Student: The target is a low molecular weight phosphotyrosine protein phosphatase from an echinoderm: MAVAANKSVLFVCLGNICRSVTSEALFRQLAEEKGFASDWKIDSAATSTYQIGDEPDSRTNQTLEKMGRKRSKHIARQITKQDFKDFQYIFGFDQSNISNINRVKPKDSKSQVLLMGKYGKNGDEIVEDPYYHDMAAFDTMYEQCDRCVRAFIAEVEPGK

The starting binder is a nanobody: QVQLVESGGGLVQAGGSLRLSCAASGNLLNYRKMGWYRQTPGSQRELVATIFISVYSPAGNTNYVDSVKGRFTISGDNAKNTVYLQMSSLKPEDTAVYYCNLKNINYELRKVDDYWGQGTQVTVSS

Structure prediction before any mutation:
């Protein structure tokens, strides 16, 4: 599927099974509800190789369903240099994500590497990795991602 | 439509070594994640080690649970569709049934099919 480079978003976390999957699912489903999903290239990836080939953490999909969203069928993959040609907006969730994304970024890339939590403007700019924590951590991660994705959509698709 | 045949388990004294093998056959996809899990009675299976396999990049990415790092090594032989777990410095707490797992991964269809071996007993005596 060919989409314009200026309408493209990649969500990137350590393992590509929790935070990035949640944000990708949220963006896609909100974009479908608002009628602009076909204009965007939407995906997620990992900074590491830990979870390559894995389906989302079961708690990620449990939280999506609890909040009224469809489950994700994403299969974890690692970020590549090609992603910097394909995606205008590339989000990390913590400073380690940002550092690792910038390490892969080619010198001539015009992609914007952004911290997800800055869009929420709620004082909690870091979306903590919930992987080693309980379901309450997944709920917190979801709420942060939902708020930030909605703010991003309002900026890039005004009036939708 | 994928079969896994495990071998190499047995009884060994603490400090000893064993090498487990898992030969895969059947409808193998170009992307696979193979590995070893272990289970003691009354517990859930726990991950031991995995290797990500691609026909496009034969050097596989490996991962280990912390308790086995430095003692166990997972490796693959793509020509034989076989993965190995070399276990060294074995401890009594490594005693378990070891299961081979294969995930057939289809990125385009976003589908993962899991396959499991029959299990092989590893017993480490003190």
């Amino acid at each position: 599927m060919a989409v314009a480079a200026n309408k493209s978003v990649l969500f990137v976390c350590l393992g590509n099974i929790c935070r990035s999957v949640t944000s990708e699912a949220l963006f896609r489903q909100l974009a479908e509800e608002k009628g602009f999903a076909s204009d965007w290239k939407i995906d997620s990836a990992a900074t590491s190789t830990y979870q390559i080939g894995d389906e989302p953490d079961s708690r990620t999909n449990q939280t999506l369903e609890k909040m009224g969203r469809k489950r994700s069928k994403h299969i974890a993959r690692q970020i590549t240099k090609q992603d910097f040609k394909d995606f205008q907006y590339i989000f990390g969730f913590d400073q380690s994500n940002i550092s690792n994304i910038n390490r892969v970024k080619p010198k001539d890339s015009k992609s914007q590497v952004l911290l997800m939590g800055k869009y929420g403007k709620n004082g909690d700019e870091i979306v903590e990795d919930p992987y080693y924590h309980d379901m309450a951590a997944f709920d917190t991660m979801y709420e942060q991602c939902d708020r930030c994705v909605r703010a991003f959509i309002a900026e890039v698709e005004p009036g939708k | 439509q994928v079969q896994l045949v495990e071998s190499g388990g047995g009884l060994v004294q603490a400090g000893g070594s064993l090498r487990l093998s898992c030969a895969a056959s059947g409808n193998l996809l170009n992307y696979r994640k193979m590995g070893w899990y272990r289970q003691t009675p009354g517990s859930q299976r726990e991950l031991v080690a995995t290797i990500f396999i691609s026909v496009y990049s034969p050097a596989g990415n490996t991962n280990y649970v912390d308790s086995v790092k430095g003692r166990f090594t997972i490796s693959g032989d793509n020509a034989k569709n076989t993965v190995y777990l070399q276990m060294s410095s074995l401890k009594p707490e490594d005693t378990a049934v070891y299961y081979c797992n294969l995930k057939n991964i289809n990125y385009e269809l976003r589908k993962v099919d899991d396959y499991w071996g029959q299990g092989t007993q590893v017993t480490v005596s003190s």

Where do they meet?

Tutor: On target loops comprising Ser48 to Asp54, Lys73, Ile75 to Gln78, and Thr80. All structures and changes in binding here are predicted, not measured. Numbering runs sequentially along each chain, not by an antibody scheme, and residues are the binder's unless assigned to the target.

Student: In CDR3, Tyr107 rests on target Ile75 and hydrogen-bonds to the target backbone at Gly53 and Ala76, while Asp113 has no steady contact. After Tyr107Leu/Asp113Tyr, how well should it bind?

Tutor: Probably far less well, and no reliable pose emerges. Leucine's side chain cannot hydrogen-bond, which may matter, though either substitution could be responsible.

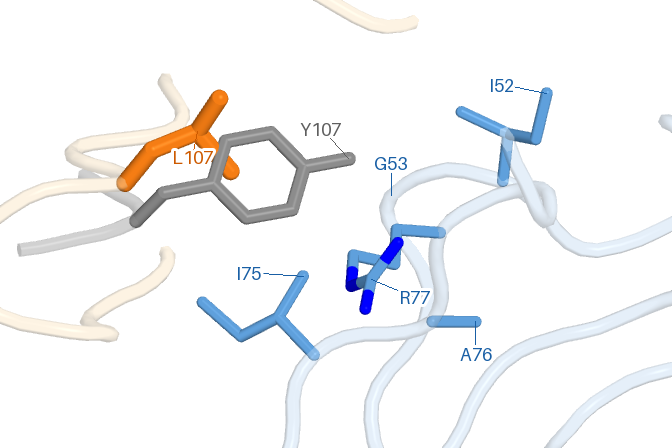
Tyr107Leu laid onto the earlier pose near target Gly53, Ile75 and Ala76, with the old side chain gray, the new orange and the target blue. The close-ups each come from a single predicted structure, whose polar contacts are dashed; some don't hold up in repeat predictions, and the text doesn't count them.

Student: Lys111 in CDR3 only grazes target Ile75. Is Lys111Arg a gain or a loss?

Tutor: Seemingly neither. Arginine grazes the same residue, so swapping positive side chains at the fringe appears to matter little. The start remains the incumbent, the best design so far.

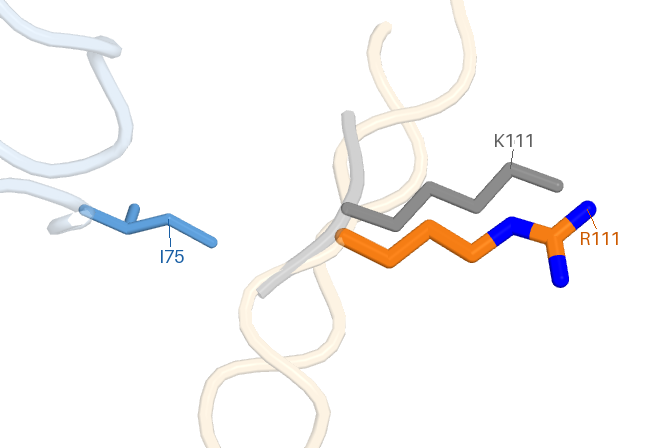
Lys111Arg beside target Ile75.

Student: Asn106 also just brushes target Ile75. Which way does predicted affinity move with Asn106Trp?

Tutor: Sharply downward, with no dependable pose. So slight a contact doesn't explain that; perhaps the bulky ring disturbs the shape of CDR3.

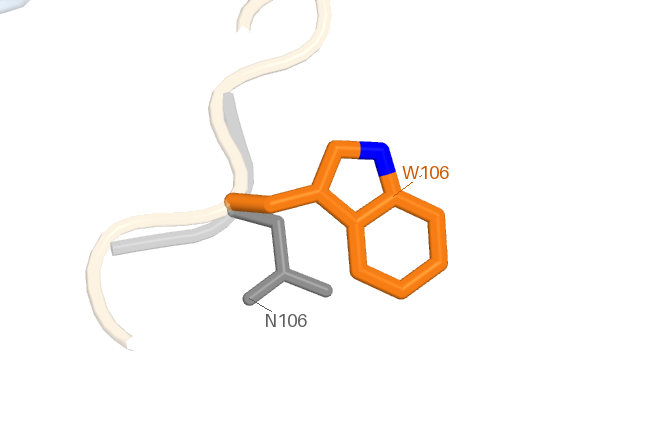
Asn106Trp laid onto the earlier pose, with no target residue close enough to draw.

Student: What is the net effect of Tyr107Ile alone, replacing the tyrosine that meets target Gly53, Ile75 and Ala76?

Tutor: A large predicted loss, and the binder finds no convincing placement. Hydrophobicity alone apparently cannot replace tyrosine's reach and hydrogen bonding.

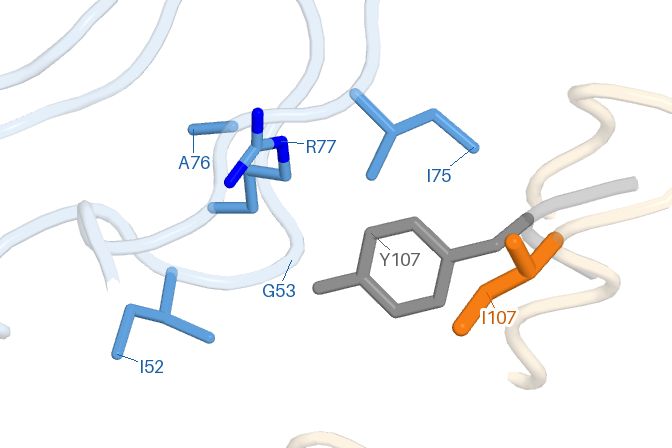
Tyr107Ile laid onto the earlier pose near target Gly53, Ile75 and Ala76.

Student: Lys33 in CDR1 hydrogen-bonds to target Ile52's backbone and forms a salt bridge with target Asp54. Asp114 in CDR3 has no steady contact. Where would Lys33Ser/Asp114Lys move binding?

Tutor: Upward, by prediction, making this the incumbent. Ser33 lies against target Ile52, and Lys114 takes over the salt bridge. The pose shifts: Leu47 meets target Tyr50 and Thr50 hydrogen-bonds to target Thr49, while Asn61 leaves target Thr49 and Ile105 leaves target Ile75. Supplying the charge from CDR3 may let the binder sit better, but neither substitution is isolated.

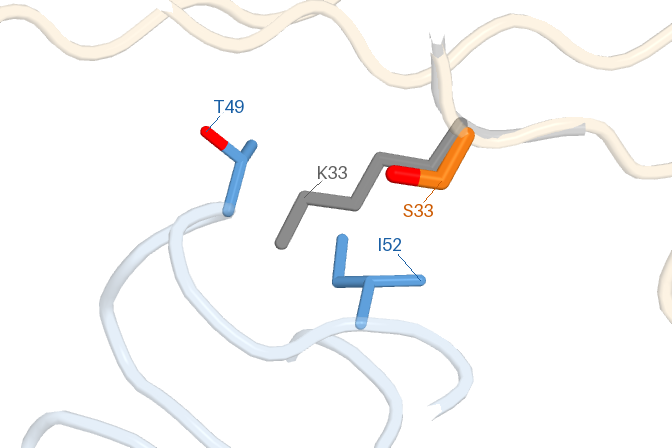
Lys33Ser near target Thr49 and Ile52, with the old binder laid onto the new pose.

Student: Phe52 in CDR2 and Ile105 in CDR3 both press on target Ile52, and Ile105 also on target Gly53. Suppose I say Phe52Trp/Ile105Phe would impair recognition. True?

Tutor: True, and severely, in the prediction; no trustworthy pose remains. Two larger side chains may crowd target Ile52.

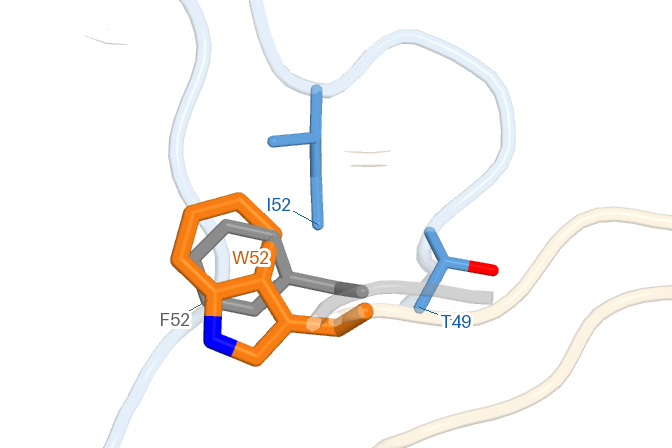
Phe52Trp laid onto the earlier pose near target Thr49 and Ile52.

Student: Thr50 in CDR2 touches and hydrogen-bonds to target Thr49. Tyr107 now lies against target Ile75 and Arg77, still bonding to target Ala76's backbone. How well should Thr50Leu/Tyr107Glu bind?

Tutor: Probably far less well. The binder lands elsewhere, with Leu50 on target His133 and Glu107 on target Leu14, near the like charges of target Asp94 and Asp129. Removing two anchors plausibly costs it the original site.

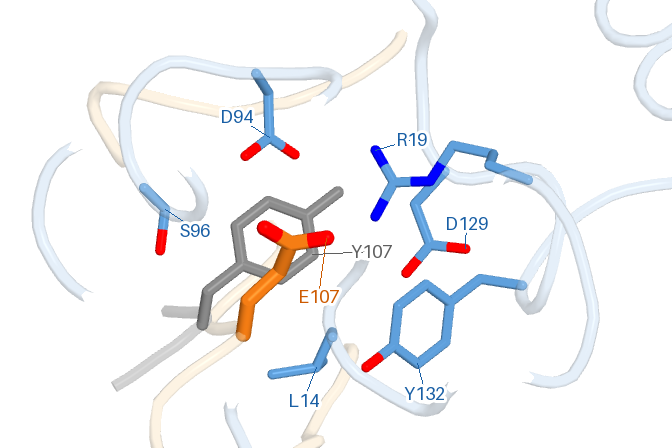
Tyr107Glu near target Leu14, Asp94 and Asp129, with the old binder laid onto the new pose.

Student: Ile105 sits on target Ile52 and Gly53. Is Ile105Phe by itself a gain or a loss?

Tutor: Seemingly a large loss, again without a reliable pose. This substitution suffices without Trp52, perhaps because a ring cannot fit so close to the target's backbone.

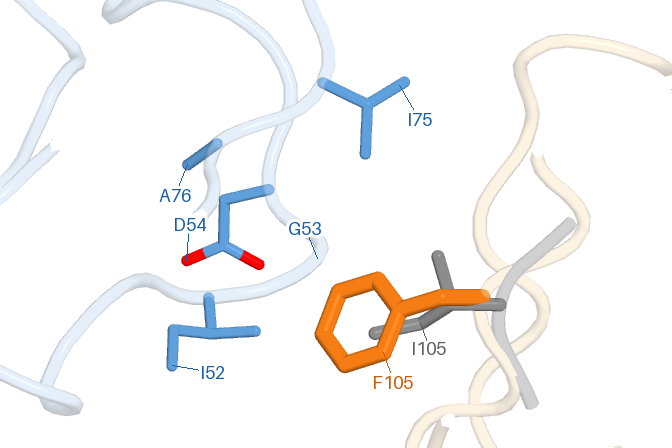
Ile105Phe laid onto the earlier pose near target Ile52 and Gly53.

Student: Ser33 and Phe52 both contact target Ile52. Which way does computed affinity go with Ser33Asn/Phe52Tyr?

Tutor: Upward, and this becomes the incumbent. Both keep that contact. Asn33 adds hydrogen bonds to the target backbone at Thr49 and Ile52, and Tyr52 also reaches target Thr49 and Gln78. Elsewhere Tyr56 meets target Thr80, Lys103 loses its bond to target Ile52's backbone, and Arg110 eases off target Lys73. Modestly longer polar side chains seem to suit this loop's exposed backbone, though the credit cannot be divided.

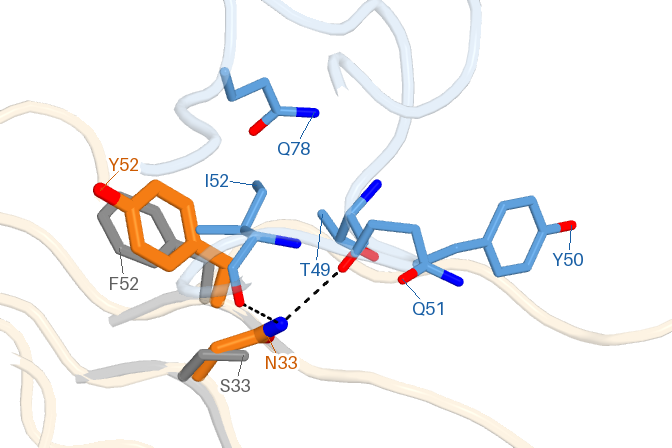
Ser33Asn/Phe52Tyr among target Thr49, Ile52 and Gln78.

Student: With Tyr56 of CDR2 on target Thr80, and Tyr107 on target Ile75, Ala76 and Arg77, what is the net effect of Tyr56Arg/Tyr107His?

Tutor: A large predicted loss. Neither new residue holds a steady contact, and Tyr52 loses target Gln78, although Thr50 gains target Tyr50. Histidine may be too short to stand in for Tyr107, but Arg56 could contribute.

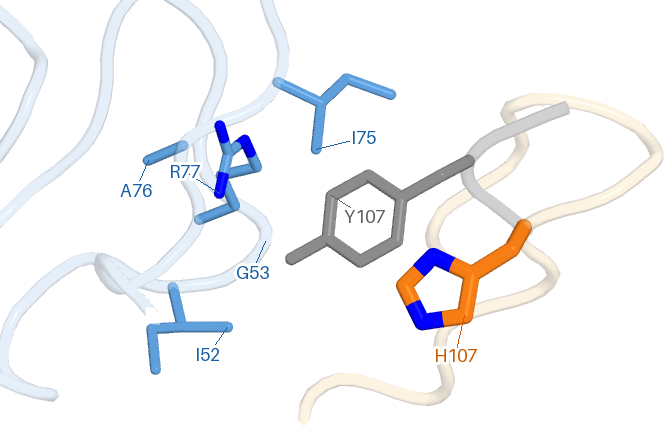
Tyr107His near target Ile75, Ala76 and Arg77.

Student: Lys103 in CDR3 lies on target Gly53 and pairs with target Asp54. In what direction, if any, would Lys103Arg move binding?

Tutor: Steeply downward, as modelled, leaving no credible pose. The charge is unchanged, so arginine's broader tip probably fits badly here.

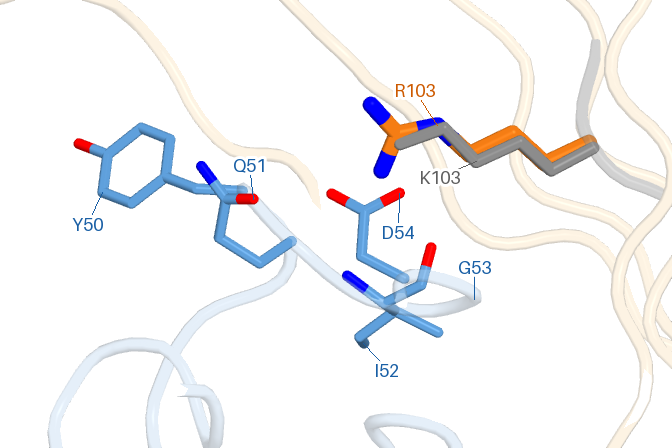
Lys103Arg laid onto the earlier pose near target Gly53 and Asp54.

Student: Thr50 bonds to target Thr49, and Tyr107 to target Ala76's backbone. Thr50Ser/Tyr107Phe would impair recognition: true or false?

Tutor: True; the predicted drop is large and the pose uncertain. Only a methyl and a hydroxyl are removed, suggesting that threonine's packing, tyrosine's hydrogen bonding or both matter greatly.

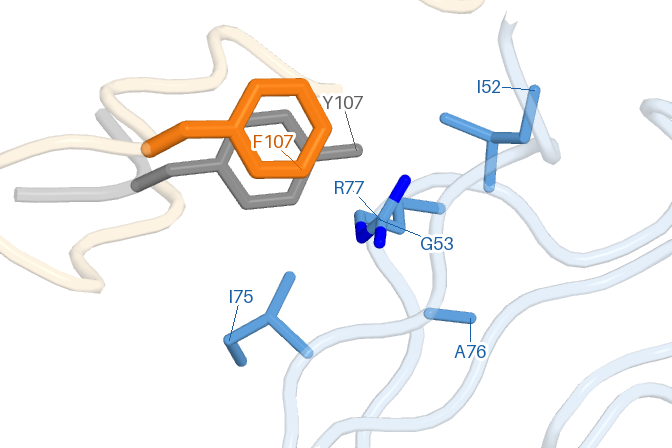
Tyr107Phe near target Ile75, Ala76 and Arg77.

Student: Tyr56 rests on target Thr80. After Tyr56Asn, how well should it bind?

Tutor: Probably better, and this is the new incumbent. Asn56 hardly reaches target Thr80, so the contacts don't explain the gain. A small polar residue may simply suit this edge.

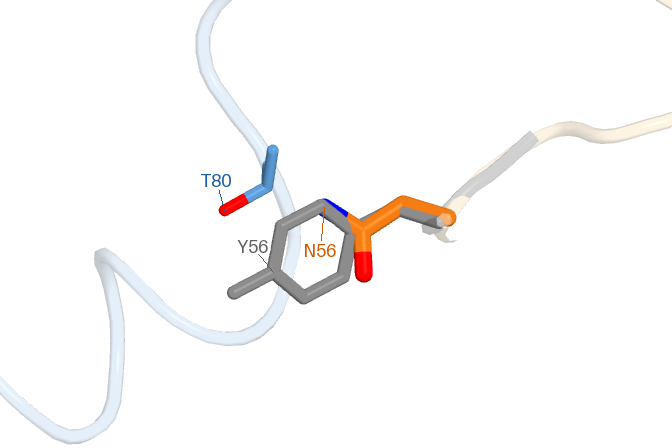
Tyr56Asn beside target Thr80.

Student: Asn33 bonds to the target backbone at Thr49 and Ile52, while Ser57 in CDR2 has no steady contact. Is Asn33Lys/Ser57Asn a gain or a loss?

Tutor: Seemingly a large loss. Asn57 holds nothing steadily, and Lys33 recovers its original bonds to target Ile52 and Asp54. The pose shifts and starting contacts return, including Asn61 on target Thr49 and Ile105 on target Ile75, while Leu47 and Thr50 lose their hold. Lysine's length may force the older arrangement, so an attractive salt bridge need not help overall.

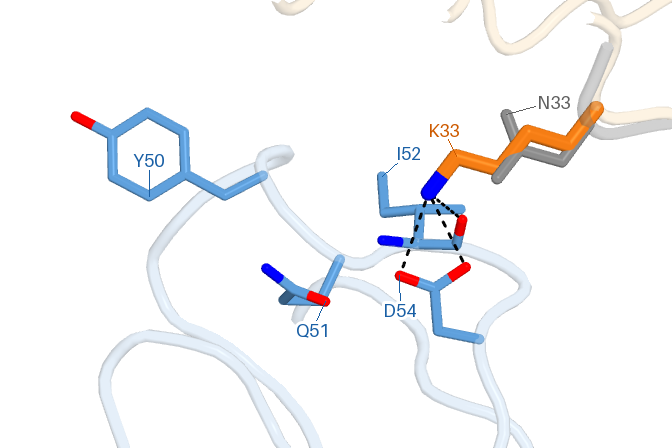
Asn33Lys near target Ile52 and Asp54, with the old binder laid onto the new pose.

Student: Tyr107 covers target Ile75 to Arg77, and Val112 in CDR3 touches target Gly53 and Ile75. Which way does expected affinity move with Tyr107Leu/Val112Ala?

Tutor: Downward. Leu107 has no steady contact, and Ala112 keeps only target Gly53. Lys103 presses onto target Asp54, but Asn61 loses target Gln78 and Asn63 loses a backbone hydrogen bond to target Thr49. Shrinking both side chains likely leaves target Ile75 poorly covered.

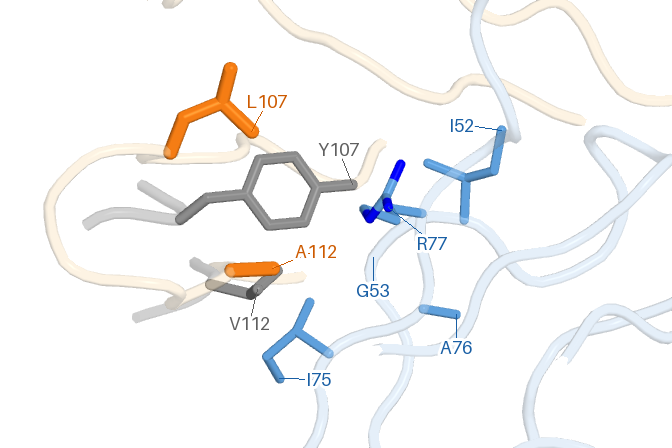
Tyr107Leu/Val112Ala near target Gly53, Ile75 and Arg77.

Student: Thr50 bonds to target Thr49, whereas Arg110 in CDR3 only skims target Lys73 and Ile75. What is the net effect of Thr50Ile/Arg110Leu?

Tutor: A large predicted loss, with no settled pose. Isoleucine keeps threonine's branching but lacks its hydroxyl, a plausible cause, although Leu110 may share the blame.

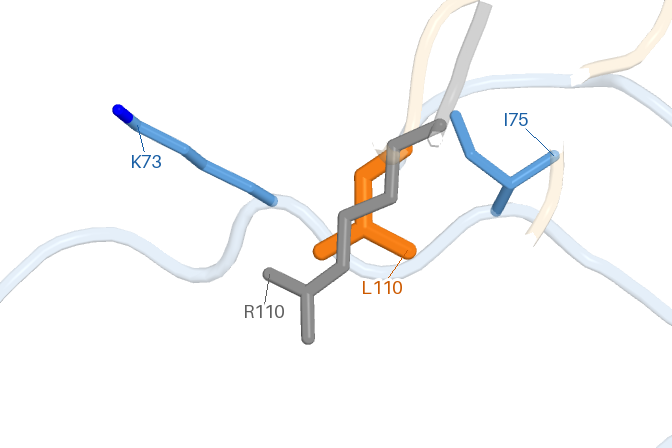
Arg110Leu near target Lys73 and Ile75.

Student: Ile105 lies on target Ile52 and Gly53, with Arg110 skimming target Lys73 and Ile75. Where would Ile105Asn/Arg110Ile move binding?

Tutor: Far downward, by prediction, and the placement is unreliable. A polar amide probably makes a poor partner for target Ile52, though Ile110's part is unknown.

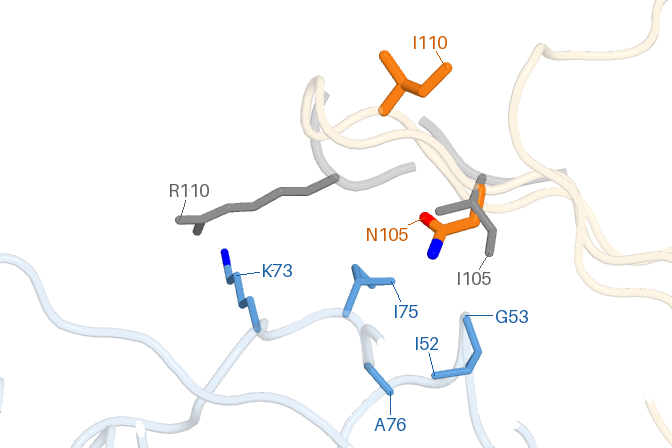
Ile105Asn/Arg110Ile laid onto the earlier pose near target Ile52, Gly53, Lys73 and Ile75.

Student: Ile105 and Val112 share target Gly53, and touch target Ile52 and Ile75 respectively. Ile105Phe/Val112Thr would impair recognition. True?

Tutor: True; recognition is predicted to suffer badly, with no dependable pose. Phe105 already does that alone, so this reveals little about Thr112.

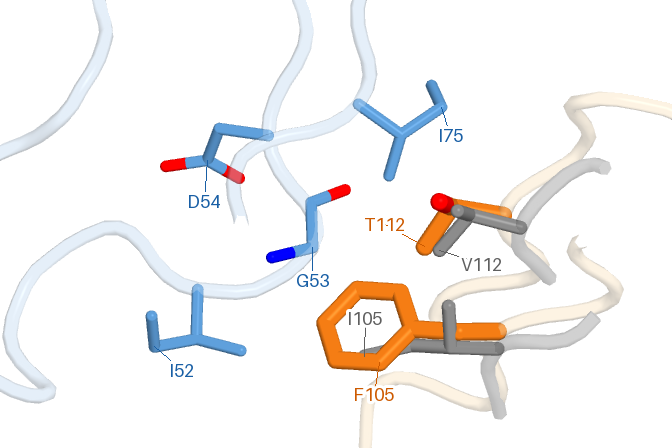
Ile105Phe/Val112Thr laid onto the earlier pose near target Ile52, Gly53 and Ile75.

Student: Which design is best overall?

Tutor: The one carrying Lys33Asn/Phe52Tyr/Tyr56Asn/Asp114Lys, predicted to bind far better than the start, with a confidently modelled interface: QVQLVESGGGLVQAGGSLRLSCAASGNLLNYRNMGWYRQTPGSQRELVATIYISVNSPAGNTNYVDSVKGRFTISGDNAKNTVYLQMSSLKPEDTAVYYCNLKNINYELRKVDKYWGQGTQVTVSS

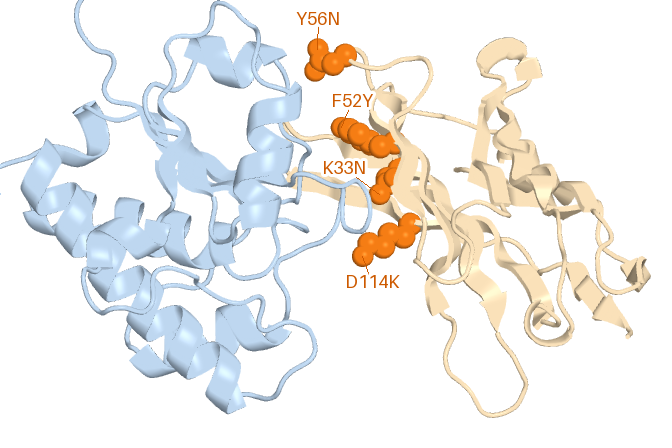
The whole final complex, with the target pale blue, the binder pale orange and side chains that differ from the start as orange spheres.

Student: So what does this target want from a binder?

Tutor: The predictions favor compact polar residues along the target's Thr49 to Ile52 stretch: Asn33 bonding to its backbone and Thr50 to target Thr49, with the Tyr52 ring alongside. The framework helps too, with Leu47 and Tyr64 at target Tyr50, Asn63 at target Ser48 to Tyr50, and Asn61 at target Gln78. At position 56, asparagine is preferred to tyrosine.

In CDR3, they favor lysines at 103 and 114 for target Asp54, and branched hydrophobic Ile105 and Val112 around target Ile52, Gly53 and Ile75. Position 107 appears to need tyrosine's ring and hydroxyl for target Ile75 to Arg77, since every design replacing it falls back.

They disfavor Phe105, Trp106, Arg103 and Ile107, each harmful alone. Returning lysine to 33 or replacing Thr50 also looks risky, though that evidence comes only from paired substitutions.